The binder is an antibody Fv, and it covers a surface of its target where helix ends, strand edges and loops meet. Much of this surface is small or greasy, with glycines that leave the backbone exposed and a few positively charged side chains among them. Both the structures and the outcomes described here were computed from models of the two partners together, and none was measured; whether any of these designs really binds is unknown.

Target, UPF0235 protein PHYC_00825 from Phycisphaerae: MRVKIEEEAKSRGSPPACRLSVKVVPGSRKSQIVGVLGDRLKIKVAAPPEDGRANRAMCELLAGALGISSRGVSVIAGLTHPEKTVRVEGLTGPQVRTRLGV

Starting design, heavy chain (H:) and light chain (L:), each numbered straight along its sequence: VH: QVQLLQGGAGLLKPSETLSLTCAVYGGSFSGYAWSWIRQPPGKGLEWIGEIFSNGYTNYNPSLESRISISVDTSKNQVFLRVRFVTAADTAVYFCSGSDISGDLPRSFGIWGQGTMVTVSS VL: DIVMTQSPLSLPVTPGEPASISCRSSQSFLLGVPSNNLVWYLQKPGQAPHLLIYLASTRASGVPGRFSGSGSGTDFTLKISRVEVEDVGVYYCMQHFLGLFTFGQGTKLEIK

This is the structural model for those sequences.
């Protein structure tokens, strides 16, 4: 089963965007992308969950792995839940797959 | 057409900082992610890390605490620094480019000539 | 952590005969993700590595047709249908996964 990456329907002239399914797992030392579970990308986050810090840390990690600005990476579903949907601006679904190797 | 030319000092004492450069000619700098890859004498290849033209990096976790990769986009140059070197850091160091402008899988299609770095014991 | 294991590590061959090199990924979650990201390189003596095969089976530009790649998931193979003297060197497989690049140990192909 492949990591679920869904391209957004786009208007003519708008930049590409897609939605990535993730699962956050506990980490103690540092944040890292650690694997795949079913159709979700597994991400270990060291930051505490309070005040959106874990979500920000995850988005920064993903932006780095994708080689894009963290402003283009945001959590759009599952804000307080381990299973999240992350919106990625500026890359097509195939580009997200190739940059992550999934 | 893209060509990589490496520079930097090749002989170091333990605890010094390794500093290497990679100059990129003849192509799109931002169309590639740039990596450093090393090879100890008689041994295999080890990926050190990569950098995108916007400055974002991914590092080999085993080396991350000592590694710094940076770019100067005005000069199309990539830099590697490795702090606190030991004899274990003796290797040939290559810079290499991976085309990210399309949707092809990541591979290293262009390579520098390599720079031999020796850390005295 | 991914470990890429090549077999054999040393491969003596007579020119004109075929050669086969195996690469296996230790990554268990690759079973849930089809992996076509397997790459092969050749490092000739005294040179930097150069790209041979990407997407497990696609030859890079300028690579002779005697080279072919196959496999999926965790098990991959590079074949040379008729080894030539210029094919000597060390062959590396590589996989890109989750922002990390991992090389196999290398297979030294040499003329016996």
């Amino acid at each position: 089963m492949r990591v679920k990456i869904e391209e957004e329907a786009k208007s003519r002239g708008s930049p590409p965007a897609c939605r990535l399914s993730v699962k956050v797992v506990p980490g103690s030392r540092k944040s890292q992308i650690v694997g795949v579970l079913g159709d979700r990308l597994k991400i270990k986050v060291a930051a505490p969950p309070e005040d959106g810090r874990a979500n920000r840390a995850m988005c920064e990690l993903l932006a780095g792995a994708l080689g894009i600005s963290s402003r283009g990476v945001s959590v759009i579903a599952g804000l307080t839940h381990p299973e999240k949907t992350v919106r990625v601006e500026g890359l097509t679904g195939p580009q997200v797959r190739t940059r992550l190797g999934v | 057409q893209v060509q990589l030319l490496q520079g930097g000092a090749g002989l170091l004492k333990p605890s010094e900082t390794l500093s290497l450069t990679c100059a990129v000619y003849g192509g799109s700098f931002s169309g590639y992610a740039w990596s450093w890859i090393r090879q100890p004498p008689g041994k295999g290849l080890e990926w050190i890390g990569e950098i995108f033209s916007n400055g974002y990096t991914n590092y080999n976790p085993s080396l991350e605490s000592r590694i710094s990769i940076s770019v100067d986009t005005s000069k199309n140059q990539v830099f590697l620094r490795v702090r606190f070197v030991t004899a274990a850091d003796t290797a040939v160091y290559f810079c290499s480019g991976s085309d990210i402008s399309g949707d092809l899988p990541r591979s290293f299609g262009i390579w520098g000539q390599g720079t031999m770095v020796t850390v005295s014991s | 952590d991914i470990v890429m294991t090549q077999s054999p590590l040393s491969l003596p061959v007579t020119p004109g005969e075929p050669a086969s090199i195996s690469c296996r990924s230790s990554q268990s979650f690759l079973l849930g993700v089809p992996s076509n990201n397997l790459v092969w390189y050749l490092q000739k003596p005294g040179q930097a590595p150069h790209l041979l095969i990407y997407l497990a089976s696609t030859r890079a530009s300028g690579v002779p047709g005697r080279f072919s790649g196959s496999g999926s998931g965790t098990d991959f193979t590079l074949k040379i249908s008729r080894v030539e003297v210029e094919d000597v060197g060390v062959y590396y497989c590589m996989q890109h996964f989750l922002g990390l690049f991992t090389f196999g140990q290398g297979t030294k192909l040499e003329i016996k």

On the target, the covered helical residues included G64, A65, L66, P94, Q95, T98, R99 and L100. The strand residues I33 to V36 lay beside them, with K30, G67, I68, G101 and V102 in loops. In the starting model, the second heavy-chain loop, CDR-H2, lay over the target's G67: H:F52 packed against it, and the side chain of H:N54 hydrogen-bonded to its backbone. H:E64, in the framework, formed a salt bridge with the target's K30. The third light-chain loop, CDR-L3, supplied L:H96 against R99 and L100, L:F97 against V36, and L:L98 against I33, V34 and G35. L:L98 also shared a backbone-to-backbone hydrogen bond with the target's L100.

The first variant paired H:D103→Q in CDR-H3 with L:G99→V in CDR-L3. It came out ahead in the prediction and became the working design. H:D103 had packed on the target's P94, and H:Q103 still did. L:G99 had only grazed R99 and L100, whereas L:V99 packed on A65 and L100 and added a backbone-to-backbone hydrogen bond with L100. The larger, nonpolar valine probably suited this greasy patch, but the two mutations were not tested apart.

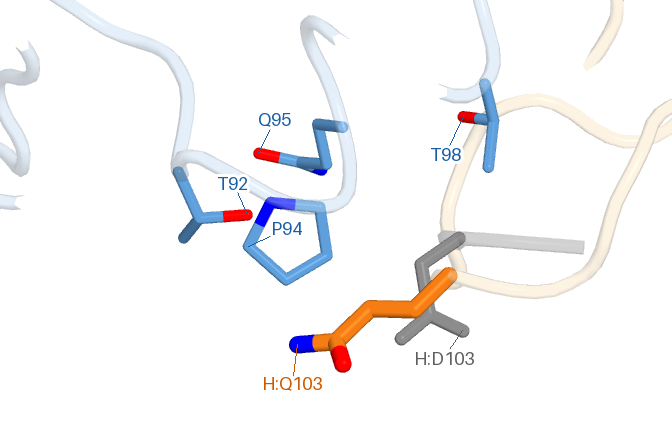
Close-up of H:D103→Q near the target's T92, P94, Q95 and T98, with the old side chain gray, the new one orange and the target's residues blue. In every panel, a dashed line is a polar contact in that particular model; the discussion ignores those that don't recur across predictions.

The next variant carried H:I100→W, also in CDR-H3. It came out behind in the prediction, so isoleucine stayed. H:I100 had packed on the target's R99; H:W100 touched both R99 and G67 and gained a backbone hydrogen bond to R99. Meanwhile H:F52 lost L66, H:Y56 lost I68, and the side chain of H:N58 lost its hydrogen bond to the backbone of A65. The bulk of tryptophan may have cost more at its neighbors than it gained.

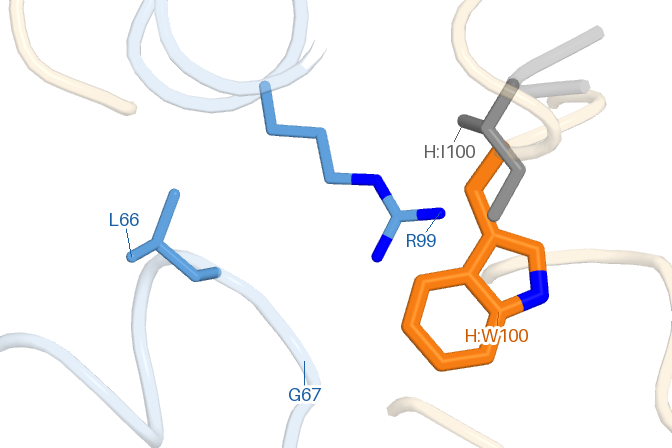
Close-up of H:I100→W with the target's L66, G67 and R99.

Two mutations followed together, H:N58→G in CDR-H2 and L:L98→P in CDR-L3. This variant fell far behind in the prediction and was set aside. The side chain of H:N58 had hydrogen-bonded to the backbone of the target's A65, a bond glycine has no side chain to make. L:L98 had packed on I33 and G35 and paired with L100 through its backbone; L:P98 packed on V102 instead. The whole binder shifted, and H:N54 lost its bond to G67. This result alone could not divide the blame.

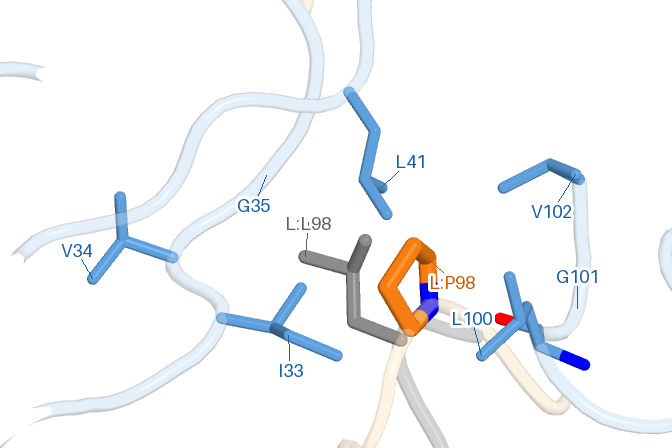
Close-up of L:L98→P with the target's I33, V34, G35, L41, L100, G101 and V102.

Another pair changed the light chain alone: L:L31→I in CDR-L1 and L:L98→E in CDR-L3. The variant came out far behind in the prediction, and the working design was kept. L:L31 had made only slight contact with the target's V36, while L:L98 held the I33 and G35 patch. The model gave no trustworthy placement for the variant, so its new contacts cannot be read. A charged glutamate is a poor match for that greasy patch, a likely factor, though the L:L31 mutation came with it.

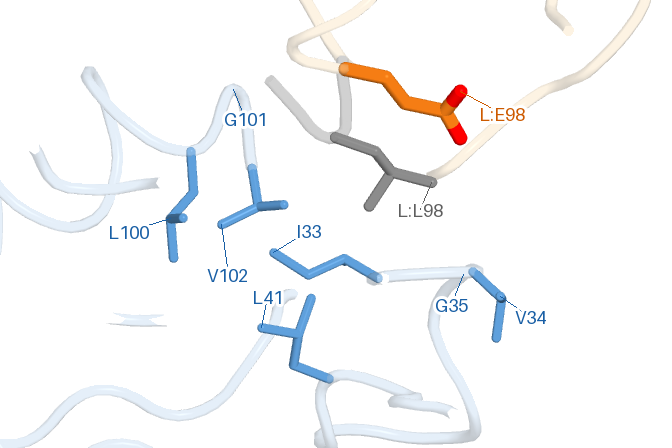
Close-up of L:L98→E, laid onto the earlier design's pose, with the target's I33, V34, G35, L41, L100, G101 and V102.

Next came H:N54→L in CDR-H2 with L:L98→T in CDR-L3. This variant, too, was far behind in the prediction and was not carried forward. The mutations replaced a side chain that hydrogen-bonded to the backbone of the target's G67 and another that packed on I33 and G35. Again no reliable placement emerged. Leucine cannot make the side-chain hydrogen bond of asparagine, and threonine is smaller and more polar than leucine; either change, or both, could have contributed.

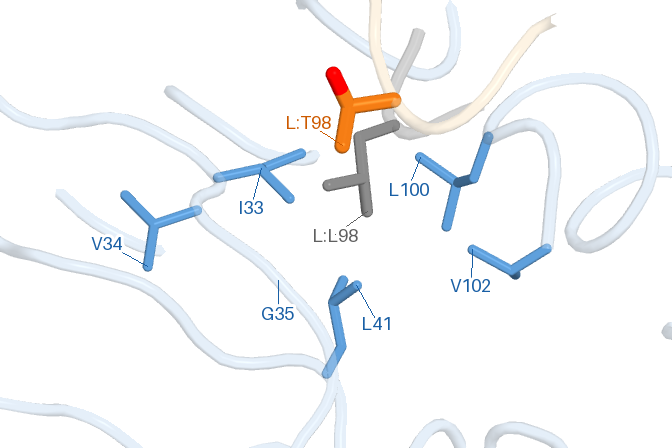
Close-up of L:L98→T, laid onto the earlier design's pose, with the target's I33, V34, G35, L41, L100 and V102.

L:L98→P was then tried by itself. It came out level with the working design in the prediction, which stayed as it was. L:P98 packed on the target's L100 but gave up I33, G35 and the backbone pairing. The binder shifted, and the contacts of H:F52 with L66, H:N58 with A65 and H:E64 with K30 disappeared. The contacts do not explain why so many losses cost so little. Still, the comparison is useful: with proline alone level, the large drop of the earlier pair points to H:N58→G, at least when proline is present.

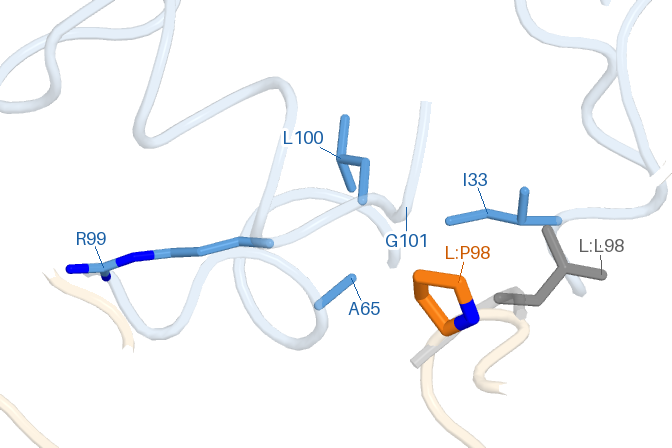
Close-up of L:L98→P, with the old binder laid onto the new pose, and the target's I33, A65, R99, L100 and G101.

The following variant combined H:N58→P in CDR-H2 with L:G32→E in CDR-L1. It landed far behind in the prediction, and neither mutation was kept. H:N58 lost its side-chain hydrogen bond to the backbone of the target's A65, and H:P58 made no lasting contact. L:G32 had only brushed M1, V36 and V102; L:E32 packed on M1 and hydrogen-bonded to its backbone. That new bond evidently did not make up for the rest, which included the packing of L:F97 on V36. The two effects remain unseparated.

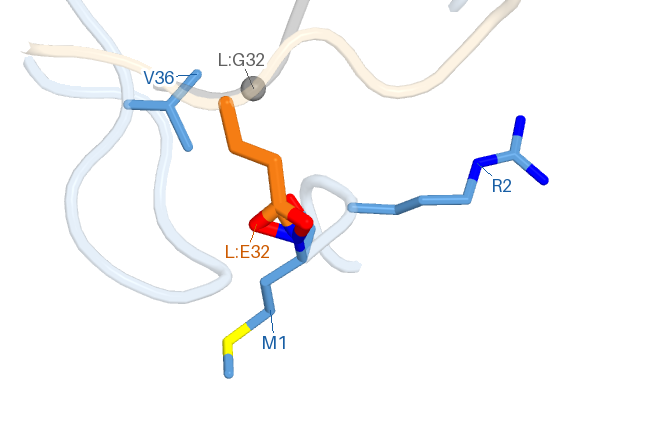
Close-up of L:G32→E with the target's M1, R2 and V36.

H:I100→R in CDR-H3 was next, joined by L:F29→R in CDR-L1. The variant was far behind in the prediction, leaving the working design unchanged. H:R100 formed a backbone hydrogen bond to the target's R99, but it also set a positive charge close to that residue's own. Such repulsion is a plausible cause of trouble. L:F29 had barely met M1, and L:R29 made no lasting contact, so its share is unknown.

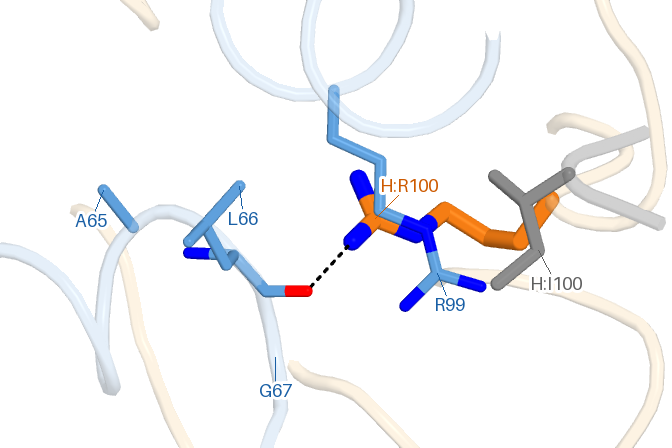
Close-up of H:I100→R with the target's A65, L66, G67 and R99.

H:I100→W returned, this time with L:L31→F in CDR-L1. The variant came out behind in the prediction and was dropped. H:W100 packed on the target's L66 and R99 and had a backbone hydrogen bond to R99, yet H:F52 lost L66, H:N58 lost A65 and H:Q103 lost P94. L:F31 touched V36 as lightly as L:L31 had. As before, crowding by the large tryptophan is a reasonable inference.

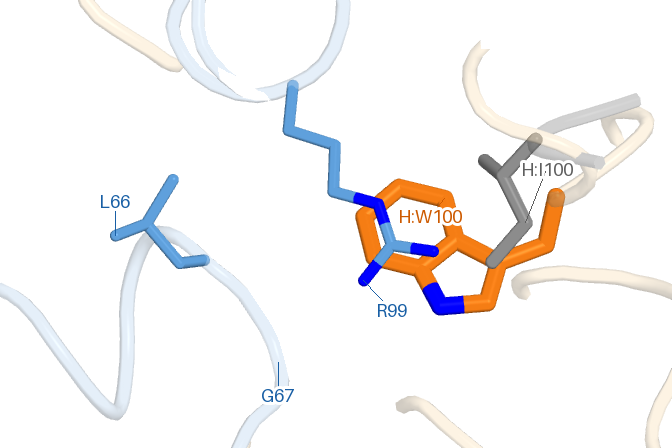
Close-up of H:I100→W with the target's L66, G67 and R99.

A single mutation, L:H96→E in CDR-L3, gave the next variant. It came out far behind in the prediction, so histidine remained. L:H96 had packed on the target's R99 and G101 while its side chain hydrogen-bonded to the backbone of T98. L:E96 kept only G101. Losing the T98 bond and the R99 packing probably hurt, and glutamate's negative charge formed no salt bridge with R99 in return.

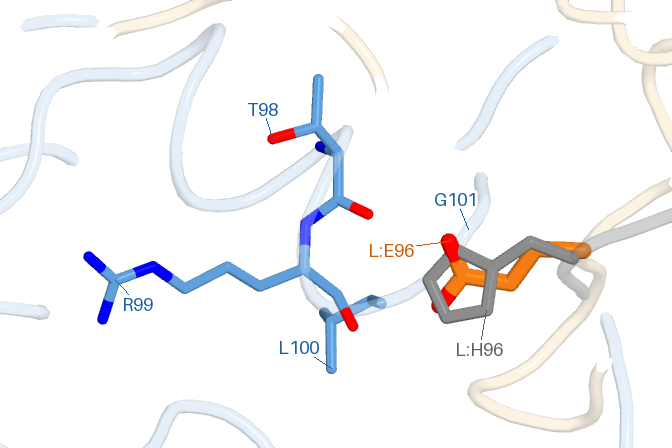
Close-up of L:H96→E with the target's T98, R99, L100 and G101.

Two neighbors in CDR-L3 then changed together, L:L98→I and L:V99→G. This variant came out behind in the prediction and was not adopted. L:I98 still packed on the target's I33 and kept its backbone pairing with L100, exchanging G35 for V34. L:G99, by contrast, lost valine's packing on A65 and L100 and its backbone bond. The loss of valine's nonpolar side chain is a likely contributor, although the pair does not isolate it.

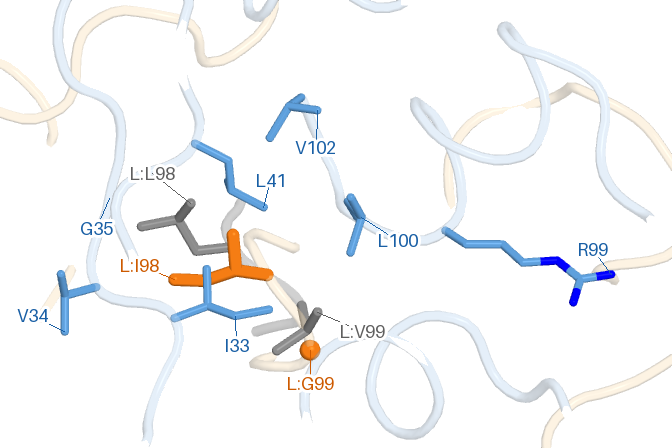
Close-up of L:L98→I and L:V99→G with the target's I33, V34, G35, L41, R99, L100 and V102.

H:F52→Y, in CDR-H2, was tested alone. It came out ahead in the prediction and joined the working design. H:F52 had packed on the target's L66 and G67. H:Y52 kept both contacts, and its side chain added a hydrogen bond to the backbone of A65. Tyrosine retains an aromatic ring while bringing a polar group, which probably suits a greasy surface with exposed backbone.

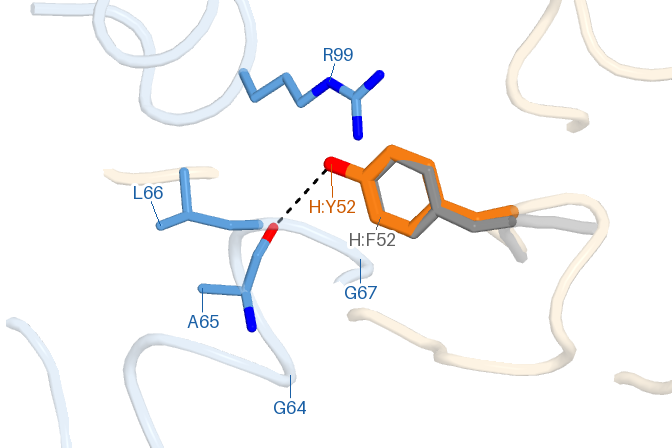
Close-up of H:F52→Y with the target's G64, A65, L66, G67 and R99.

The next pair was H:N54→Q in CDR-H2 and L:L98→H in CDR-L3. The variant came out far behind in the prediction, and the working design stood. The original residues had bonded to the backbone of the target's G67 and packed on I33 and G35. No dependable placement was found for the replacements. Histidine is more polar than leucine and may fit the greasy patch poorly, but the glutamine could also have mattered.

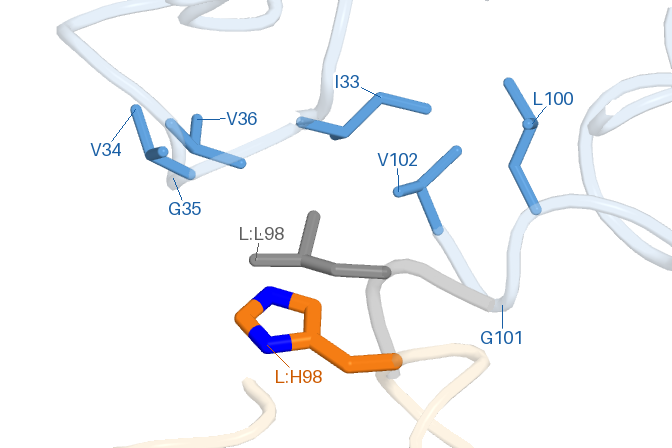
Close-up of L:L98→H, laid onto the earlier design's pose, with the target's I33, V34, G35, V36, L100, G101 and V102.

H:N54→D followed as a single mutation in CDR-H2. It was level with the working design in the prediction, and asparagine was retained. H:D54 merely grazed the target's G67, without the side-chain hydrogen bond to its backbone. H:Y52 also lost its bond to A65, H:Y56 its packing on G64 and H:Q103 its packing on P94. These losses would suggest a poorer result, so the contacts leave the tie unexplained.

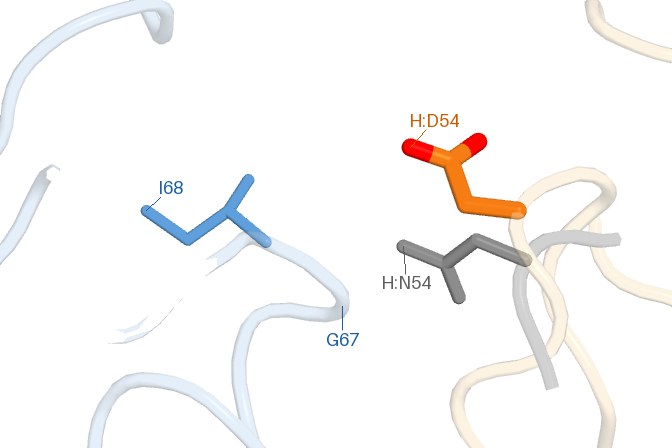
Close-up of H:N54→D with the target's G67 and I68.

The next variant made one mutation, L:L31→D in CDR-L1. It came out ahead in the prediction and was carried forward. L:L31 had barely touched the target's M1, and L:D31 barely touched V36. L:F97 gained packing on V102, but H:Y52 lost its hydrogen bond to A65 and H:Q103 its packing on P94. These contacts do not account for the gain.

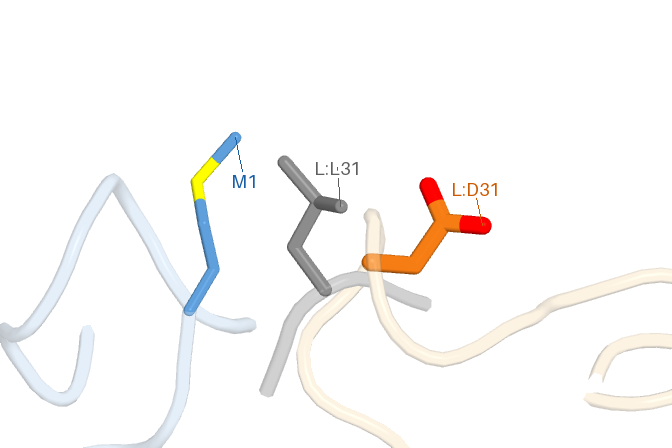
Close-up of L:L31→D with the target's M1.

That last variant was the overall best, far ahead of the starting design in the prediction. It combined H:F52→Y, H:D103→Q, L:L31→D and L:G99→V.

Final design: VH: QVQLLQGGAGLLKPSETLSLTCAVYGGSFSGYAWSWIRQPPGKGLEWIGEIYSNGYTNYNPSLESRISISVDTSKNQVFLRVRFVTAADTAVYFCSGSDISGQLPRSFGIWGQGTMVTVSS VL: DIVMTQSPLSLPVTPGEPASISCRSSQSFLDGVPSNNLVWYLQKPGQAPHLLIYLASTRASGVPGRFSGSGSGTDFTLKISRVEVEDVGVYYCMQHFLVLFTFGQGTKLEIK

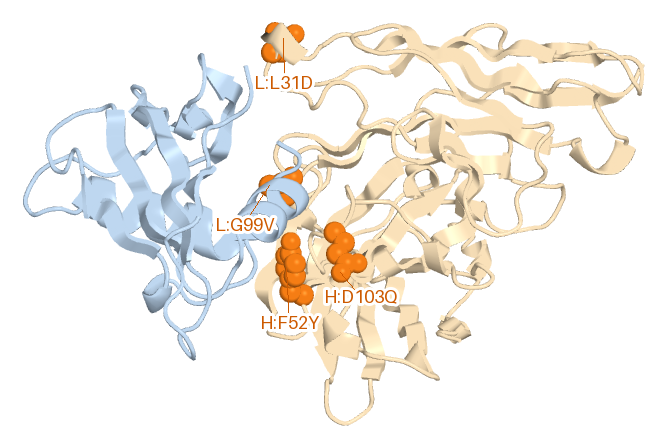
The whole final complex, with the target pale blue, the binder pale orange and the side chains that differ from the start shown as orange spheres.

For this target, the predictions favored a binder that combined nonpolar packing with side chains able to hydrogen-bond to exposed backbone. In CDR-L3, L:H96 had the clearest support: it packed on the target's R99 and G101 and bonded to T98, and glutamate alone was far worse. L:L98 faced I33 and G35, where a nonpolar side chain looked the safer choice. Proline was level there, while glutamate, threonine and histidine failed only in company with other mutations. Valine at L:99 was favored beside A65 and L100, again from paired changes.

In CDR-H2, an aromatic residue with a polar group suited position 52, over L66 and G67. Asparagine at H:58 could reach the backbone of A65, and the evidence favored keeping it over glycine. At H:54, asparagine bonded to G67 in the model, yet aspartate did as well in the prediction, so that bond did not appear essential. At H:100, beside R99, isoleucine was favored over bulky tryptophan, and a second positive charge there is best avoided, though arginine was tested only with another mutation. Aspartate at L:31 was favored for reasons the contacts do not reveal. H:E64, facing K30, and H:Y56, over G67 and I68, were never varied, so their importance remains an inference from the model.